# Side-chain swaps in a minibinder against a four helix bundle protein

A lone methionine sits among leucines and positively charged side chains in the largely helical site on the target, a four helix bundle protein.

Target sequence: MPAVRSYRDLKVWQHAMDLTVVVYELTRSFPRDEQYGLTSQVRRSVVSVAANIAEGYGRSTKPAYLNFLRIAQGSLKETETHLILASRLSNCDEAVVTELLSQTDERGRMLRGLIVSLEAHTSH

The starting minibinder has 87 residues: SDDDESDEDKKKRRKRREKVKKKIKKELEAEIVEQGKGMSEDEIKEKFKELDELLNDALEDDAEVPDDSDFYDVLEDLQFAIPFLLQ

In silico complex, binder last:
Amino acid sequence: MPAVRSYRDLKVWQHAMDLTVVVYELTRSFPRDEQYGLTSQVRRSVVSVAANIAEGYGRSTKPAYLNFLRIAQGSLKETETHLILASRLSNCDEAVVTELLSQTDERGRMLRGLIVSLEAHTSH
Amino acid sequence: SDDDESDEDKKKRRKRREKVKKKIKKELEAEIVEQGKGMSEDEIKEKFKELDELLNDALEDDAEVPDDSDFYDVLEDLQFAIPFLLQ
Repeated sequence: MPAVRSYRDLKVWQHAMDLTVVVYELTRSFPRDEQYGLTSQVRRSVVSVAANIAEGYGRSTKPAYLNFLRIAQGSLKETETHLILASRLSNCDEAVVTELLSQTDERGRMLRGLIVSLEAHTSH
Repeated sequence: SDDDESDEDKKKRRKRREKVKKKIKKELEAEIVEQGKGMSEDEIKEKFKELDELLNDALEDDAEVPDDSDFYDVLEDLQFAIPFLLQ
């Protein structure tokens, strides 16, 4: 049987899913008055990272994949911003956020590496 | 950190990465041929040219992905995407 390729085989997608789980775990401890504020916002942005990677891959063209990877990168930066804010508002342990920001920075560099590689040879 | 890495260490890292890029190029060429039902020799050559262009410049700036583990993950994801993207 021929190999079946899926967005779920992508390392960048798998890492985005792992990050999503960690953010959901972290935000369970946020104050209840953030339920429709910061908790909702950061959960939405982190979910969008993996979702946009998957959608870009599913579009099956280099320009579409590249565009959705750029959207995923934007969602990752939004997630970082919300996490920094959560730390500054004392909604979570600063040490935990620092470790998580190291992970988001690493994922951002991976996304940028993919984007730059695909941009070098894109014909739009 | 990148600041502590010597020029010799940077050269070793680049050499390791180039070896991996070459291995992946060969695997993708074989995959293009295997999946190229009905393609002419000229069509296969064009796919190989596009592949070579993608991989020659892939991750040229080591500063963007200094960790080898992350670099190889990106390269593996390119390997997964390239046959589909070259259609």

All structures and outcomes here are computed predictions, untested by experiment.

At the start, the binder meets the target mainly through helix 3, with further contacts from its other helices and a loop. Each round makes one or two swaps in the template, the best design so far, and is judged against it.

## V65Y and D77F

What happens when aromatic rings replace the binder's loop residue V65 and helix 3 residue D77?

Predicted affinity decreases sharply. V65 only grazes target R109 and G113, while D77 lies against target L10, K11 and L114 and hydrogen bonds to the backbone of K11 and V12. Phenylalanine's ring cannot make those bonds, but the variant has no reliable placement, and either swap could be responsible.

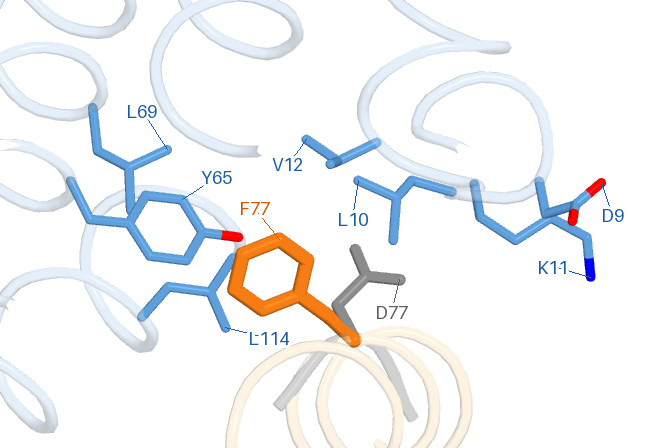
D77F is shown with the old side chain gray, the new one orange, and target residues, including K11 and V12, blue. Only one of the repeated predictions is pictured each time, with dashes for its possible hydrogen bonds; the text follows the consensus of the predictions, so the two can differ.

## D62F

How does phenylalanine fare at binder position 62, in helix 2?

Predicted binding is essentially unchanged, so the template stays. D62 has no lasting partner, whereas F62 rests on target R109 and M110. Losses elsewhere may cancel that gain: binder E64 gives up its salt bridge to target R112, and binder L78 leaves target L114 and S117.

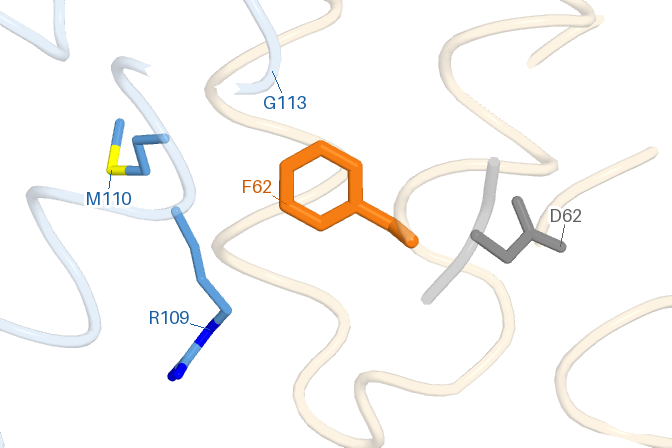
D62F appears beside target R109, M110 and G113.

## D77E

What if the binder's D77 keeps its charge but grows by one carbon?

The design ranks worse, and its position on the target becomes uncertain. Hydrogen bonds to a backbone demand precise geometry, so glutamate may overreach the spot by target K11 and V12.

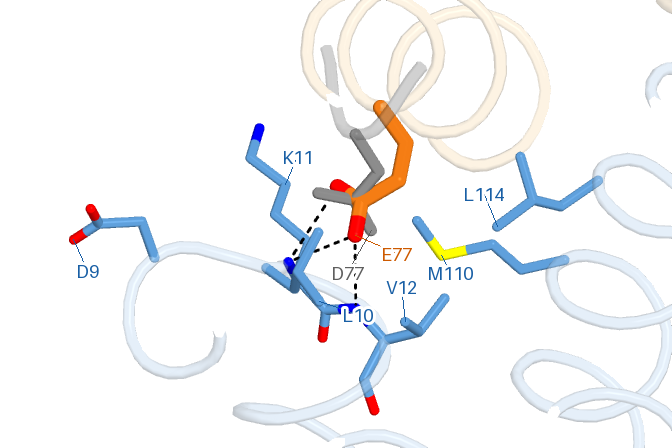
D77E is drawn with target L10, K11 and V12.

## D70R

What does reversing the charge of D70, in the binder's helix 3, do?

Predicted binding is reduced. D70 touches target M110 and the similarly negative E106, so arginine might seem a natural fit. The variant cannot be placed with confidence, leaving the cause open.

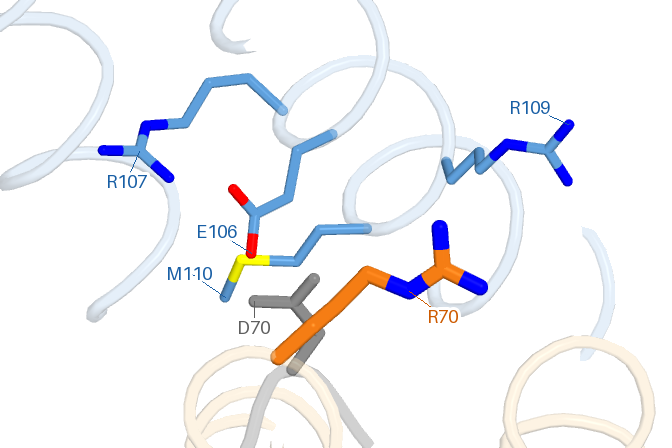
D70R appears with target E106, R109 and M110.

## D77M

Can flexible methionine stand in for the binder's D77?

This variant ranks far worse, with no dependable bound arrangement. Methionine could in principle pack against target L10 and L114, but it lacks the carboxylate that bonds to the target backbone, probably the greater need.

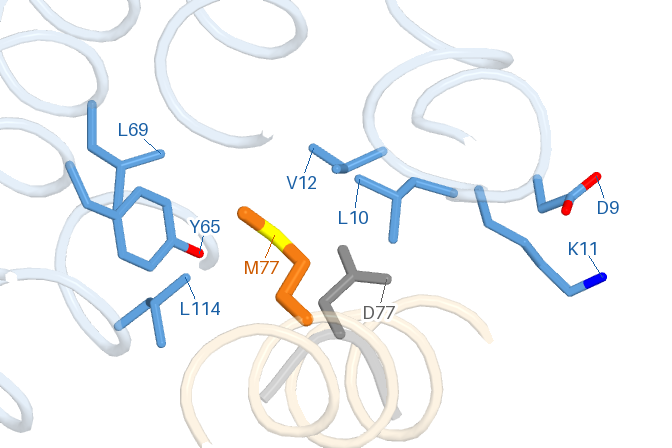
D77M is shown among target L10, K11, V12 and L114.

## L78E

How does glutamate do in place of L78, in the binder's helix 3?

It is predicted to diminish binding greatly. L78 nestles against target L114, S117 and L118. The variant's placement is unreliable, but burying a charge between leucines is likely costly.

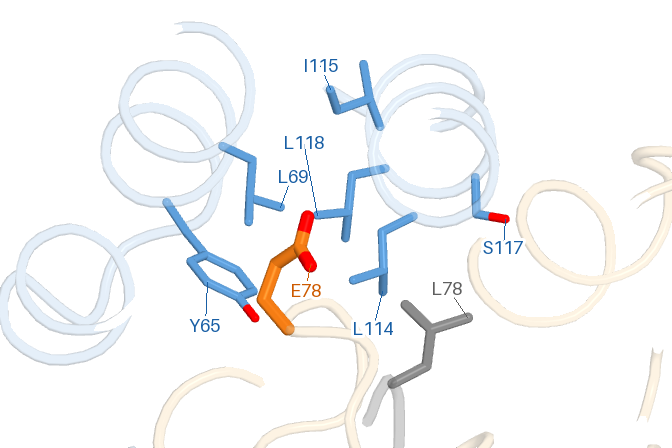
L78E is overlaid on the earlier design's pose, near target L114, S117 and L118.

## L54M and D61Y

What comes of methionine at 54 and tyrosine at 61, both in the binder's helix 2?

Predicted affinity increases greatly, and both swaps enter the template. Position 54 shifts from target H121 to S117. Where D61 has no consistent contact, Y61 covers target R112, G113 and V116. Glycine has no side chain, so it plausibly leaves a hollow for the ring, though this round cannot divide the credit.

Elsewhere, binder V74 and F80 gain target G113 and Y57 respectively, while binder E64 loses its salt bridge and binder L85 leaves target K62.

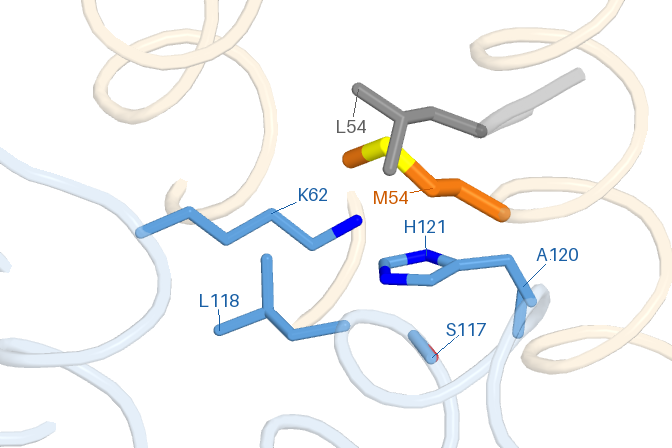
L54M appears with target S117, L118 and H121.

## D67E

Does lengthening the acid at binder loop position 67 matter?

Predicted binding is sharply reduced. D67 sits near the like charge of target E106, while E67 has no regular partner. Contacts shift elsewhere: binder D73, V74 and D77 lose some packing as M54, D70 and F71 make new contacts. The loop may help position helix 3, but the local contacts do not explain so large a drop.

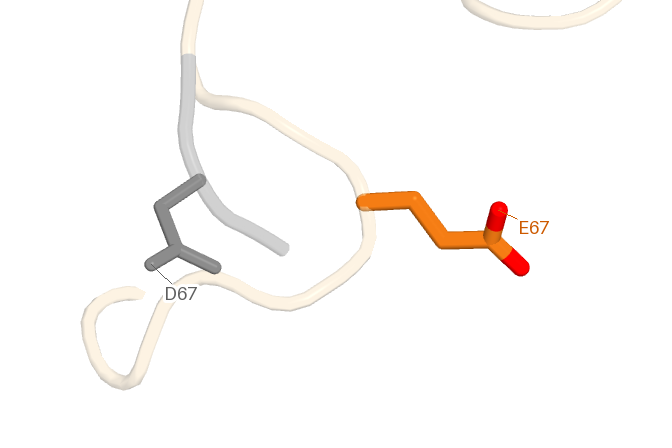
D67E is shown with the old binder overlaid on the new pose and no target residue near enough to draw.

## D70E and Q79R

What about glutamate at 70 and arginine at 79, in the binder's helix 3?

The pair ranks worse. E70 adds a salt bridge to target R109 but remains beside target E106. R79 trades a backbone hydrogen bond with target R5 for packing against that positive residue, and binder F84 loses target Y57. Repulsion at either swapped position may outweigh the new bridge.

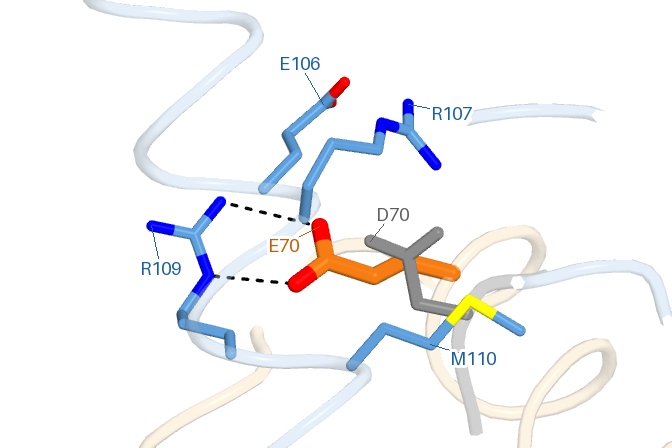
D70E is drawn beside target E106, R109 and M110.

## D62F alongside M54 and Y61

How does the binder's D62F swap behave in the current template?

Here predicted binding is improved, and F62 is carried forward. In place of an unengaged aspartate, the ring meets target R109, M110 and G113, while binder D57 loses target A120. Binder L78 keeps its contacts this time, and neighboring Y61 may help seat the ring, which could explain the different result.

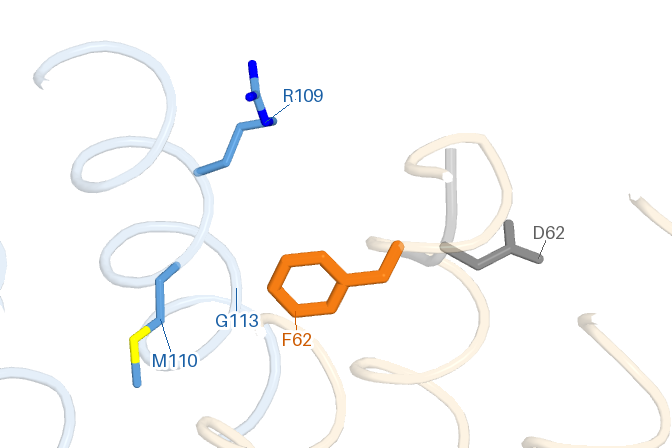
D62F is shown next to target R109, M110 and G113.

## D73F

Would phenylalanine suit position 73 of the binder's helix 3?

The ranking hardly moves, and D73 stays. Both side chains touch target K11 and M110, and the ring replaces a hydrogen bond to target H15 with packing. Binder F62 loses target M110 and binder V74 loses target L114, so the exchange appears about even.

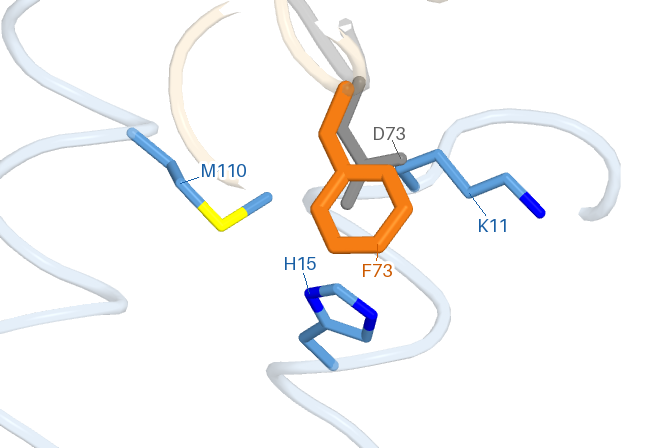
D73F appears with target K11, H15 and M110.

## Y61L and P83D

What follows from leucine at 61 in the binder's helix 2 and aspartate at 83 in helix 3?

Predicted affinity decreases steeply. L61 retains target R112 and G113 but misses R109 and V116, which tyrosine reaches, and binder F62 and V74 also lose some packing. Position 83 has no stable contact either way. The smaller footprint at 61 is a plausible cause, though P83D may contribute.

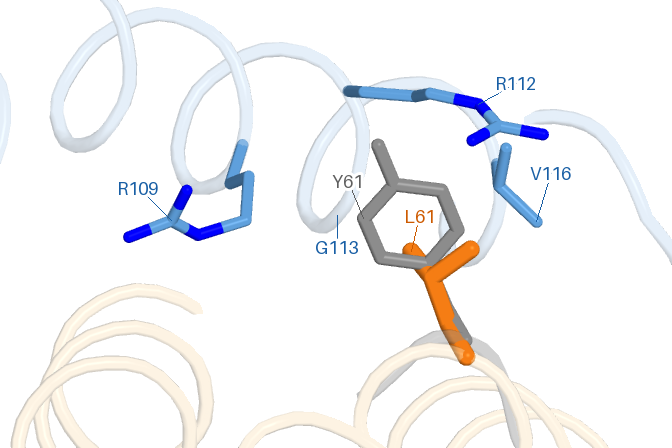
Y61L is drawn against target R109, R112, G113 and V116.

## L78K

Can lysine, with its long carbon stem, replace the binder's L78?

The design ranks far worse. K78 touches and hydrogen bonds to target S117 but abandons L114 and L118. New contacts from binder M54 and D57 do not appear to compensate. With either charge faring badly, this position seems to need a nonpolar side chain.

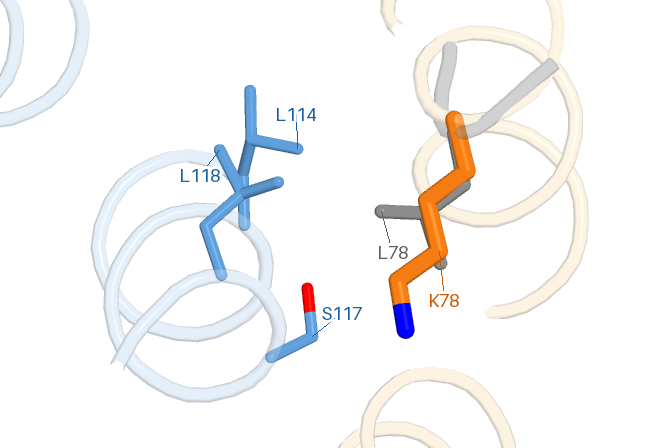
L78K appears beside target L114, S117 and L118.

## D70A

What if the binder's D70 is trimmed to alanine?

This swap is predicted to boost binding and joins the template. The negative charge beside target E106 disappears, and the methyl group rests on target M110. Since the arginine and glutamate variants both rank worse, being small as well as neutral may be what helps.

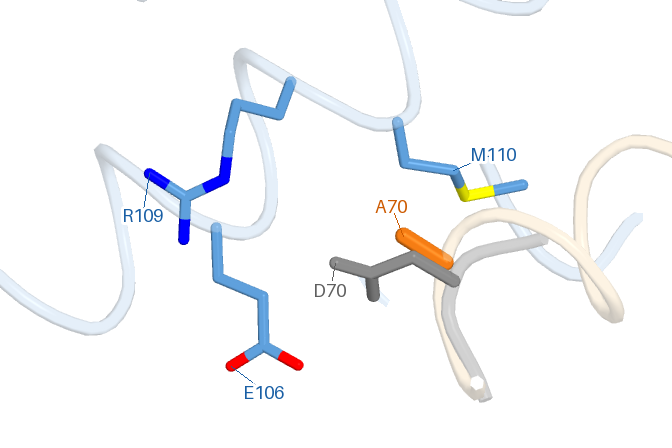
D70A is shown with target E106, R109 and M110.

## E76R

How does a charge reversal at E76, in the binder's helix 3, turn out?

Predicted binding is reduced. E76 lies along target K11, whereas R76 scarcely reaches it, perhaps because the positive charges repel. The drop comes despite a new backbone hydrogen bond from binder A58 to target S117.

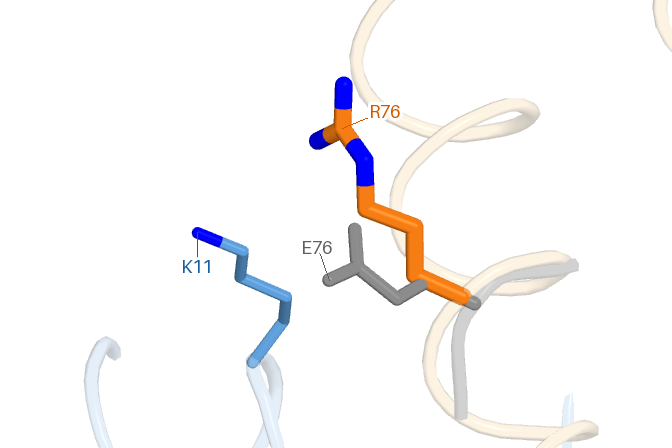
E76R is drawn near target K11.

## Q79H and F80W

What do histidine at 79 and tryptophan at 80 do in the binder's helix 3?

Predicted binding is about unchanged, and neither swap is kept. H79 loses glutamine's hydrogen bonds to target R5, which also parts from binder E31 and position 80. W80 keeps target D9, L10 and Y57 and adds a backbone hydrogen bond with Y57, possibly offsetting those losses.

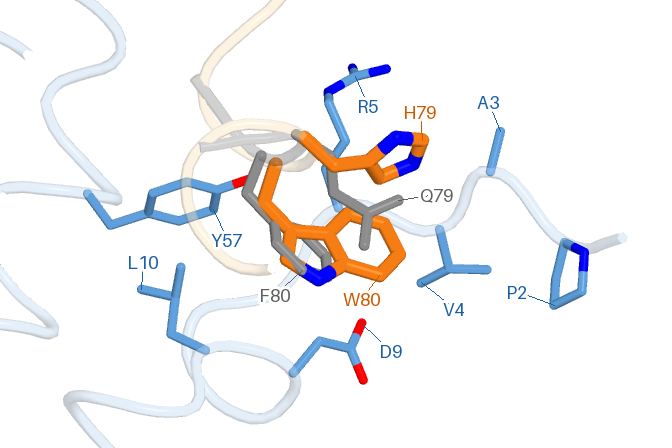
F80W and Q79H appear with target R5, D9, L10 and Y57.

## Y61D and Q87Y

What if binder position 61 returns to aspartate while the terminal Q87 becomes tyrosine?

The pair ranks far worse. D61 forms a salt bridge with target R112 but uncovers G113 and V116. Y87 loses glutamine's hydrogen bond to the backbone of target S60, and binder L78 slips off target L118. This fits a preference for a ring at 61, although neither swap is isolated.

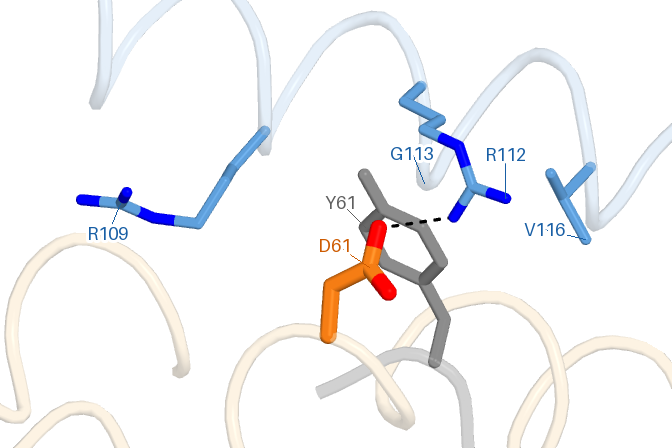
Y61D is shown beside target R112, G113 and V116.

## What does this target want from a binder?

The best design carries L54M, D61Y, D62F and D70A. It ranks far better than the start, and its interface is predicted with confidence.

Its sequence is: SDDDESDEDKKKRRKRREKVKKKIKKELEAEIVEQGKGMSEDEIKEKFKELDEMLNDALEYFAEVPDDSAFYDVLEDLQFAIPFLLQ

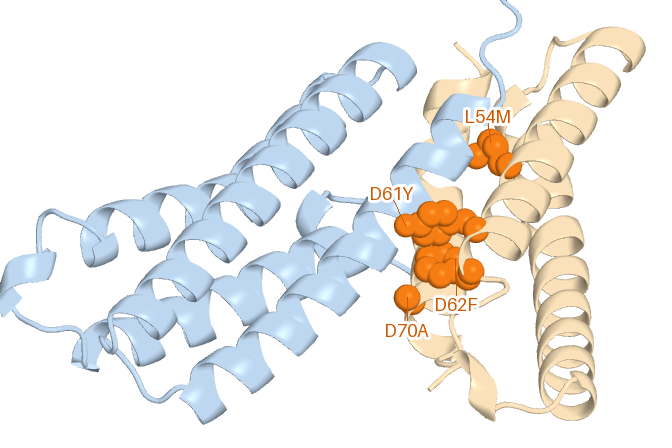
The final complex shows the target in pale blue, the binder in pale orange, and side chains that differ from the start as orange spheres.

The predictions favor an interface carried by the binder's helix 3, with aspartate at 77 bonding to the backbone of target K11 and V12, and leucine at 78 against target L114 and L118. They prefer a small, neutral residue at 70, by target M110, and glutamate over arginine at 76. Binder V74, F80 and F84 supply further packing.

On helix 2, they favor aromatic rings at 61 and 62 around target G113, though F62 helps only in the template containing M54 and Y61. The contribution of M54 alone is unknown.

Binder positions 73, 79 and 80 tolerate the rings tried, without predicted gain. The predictions argue against replacing binder D77, putting a charge at 78, placing arginine at 70 or 76, or lengthening the loop's D67, and probably against giving up the ring at 61.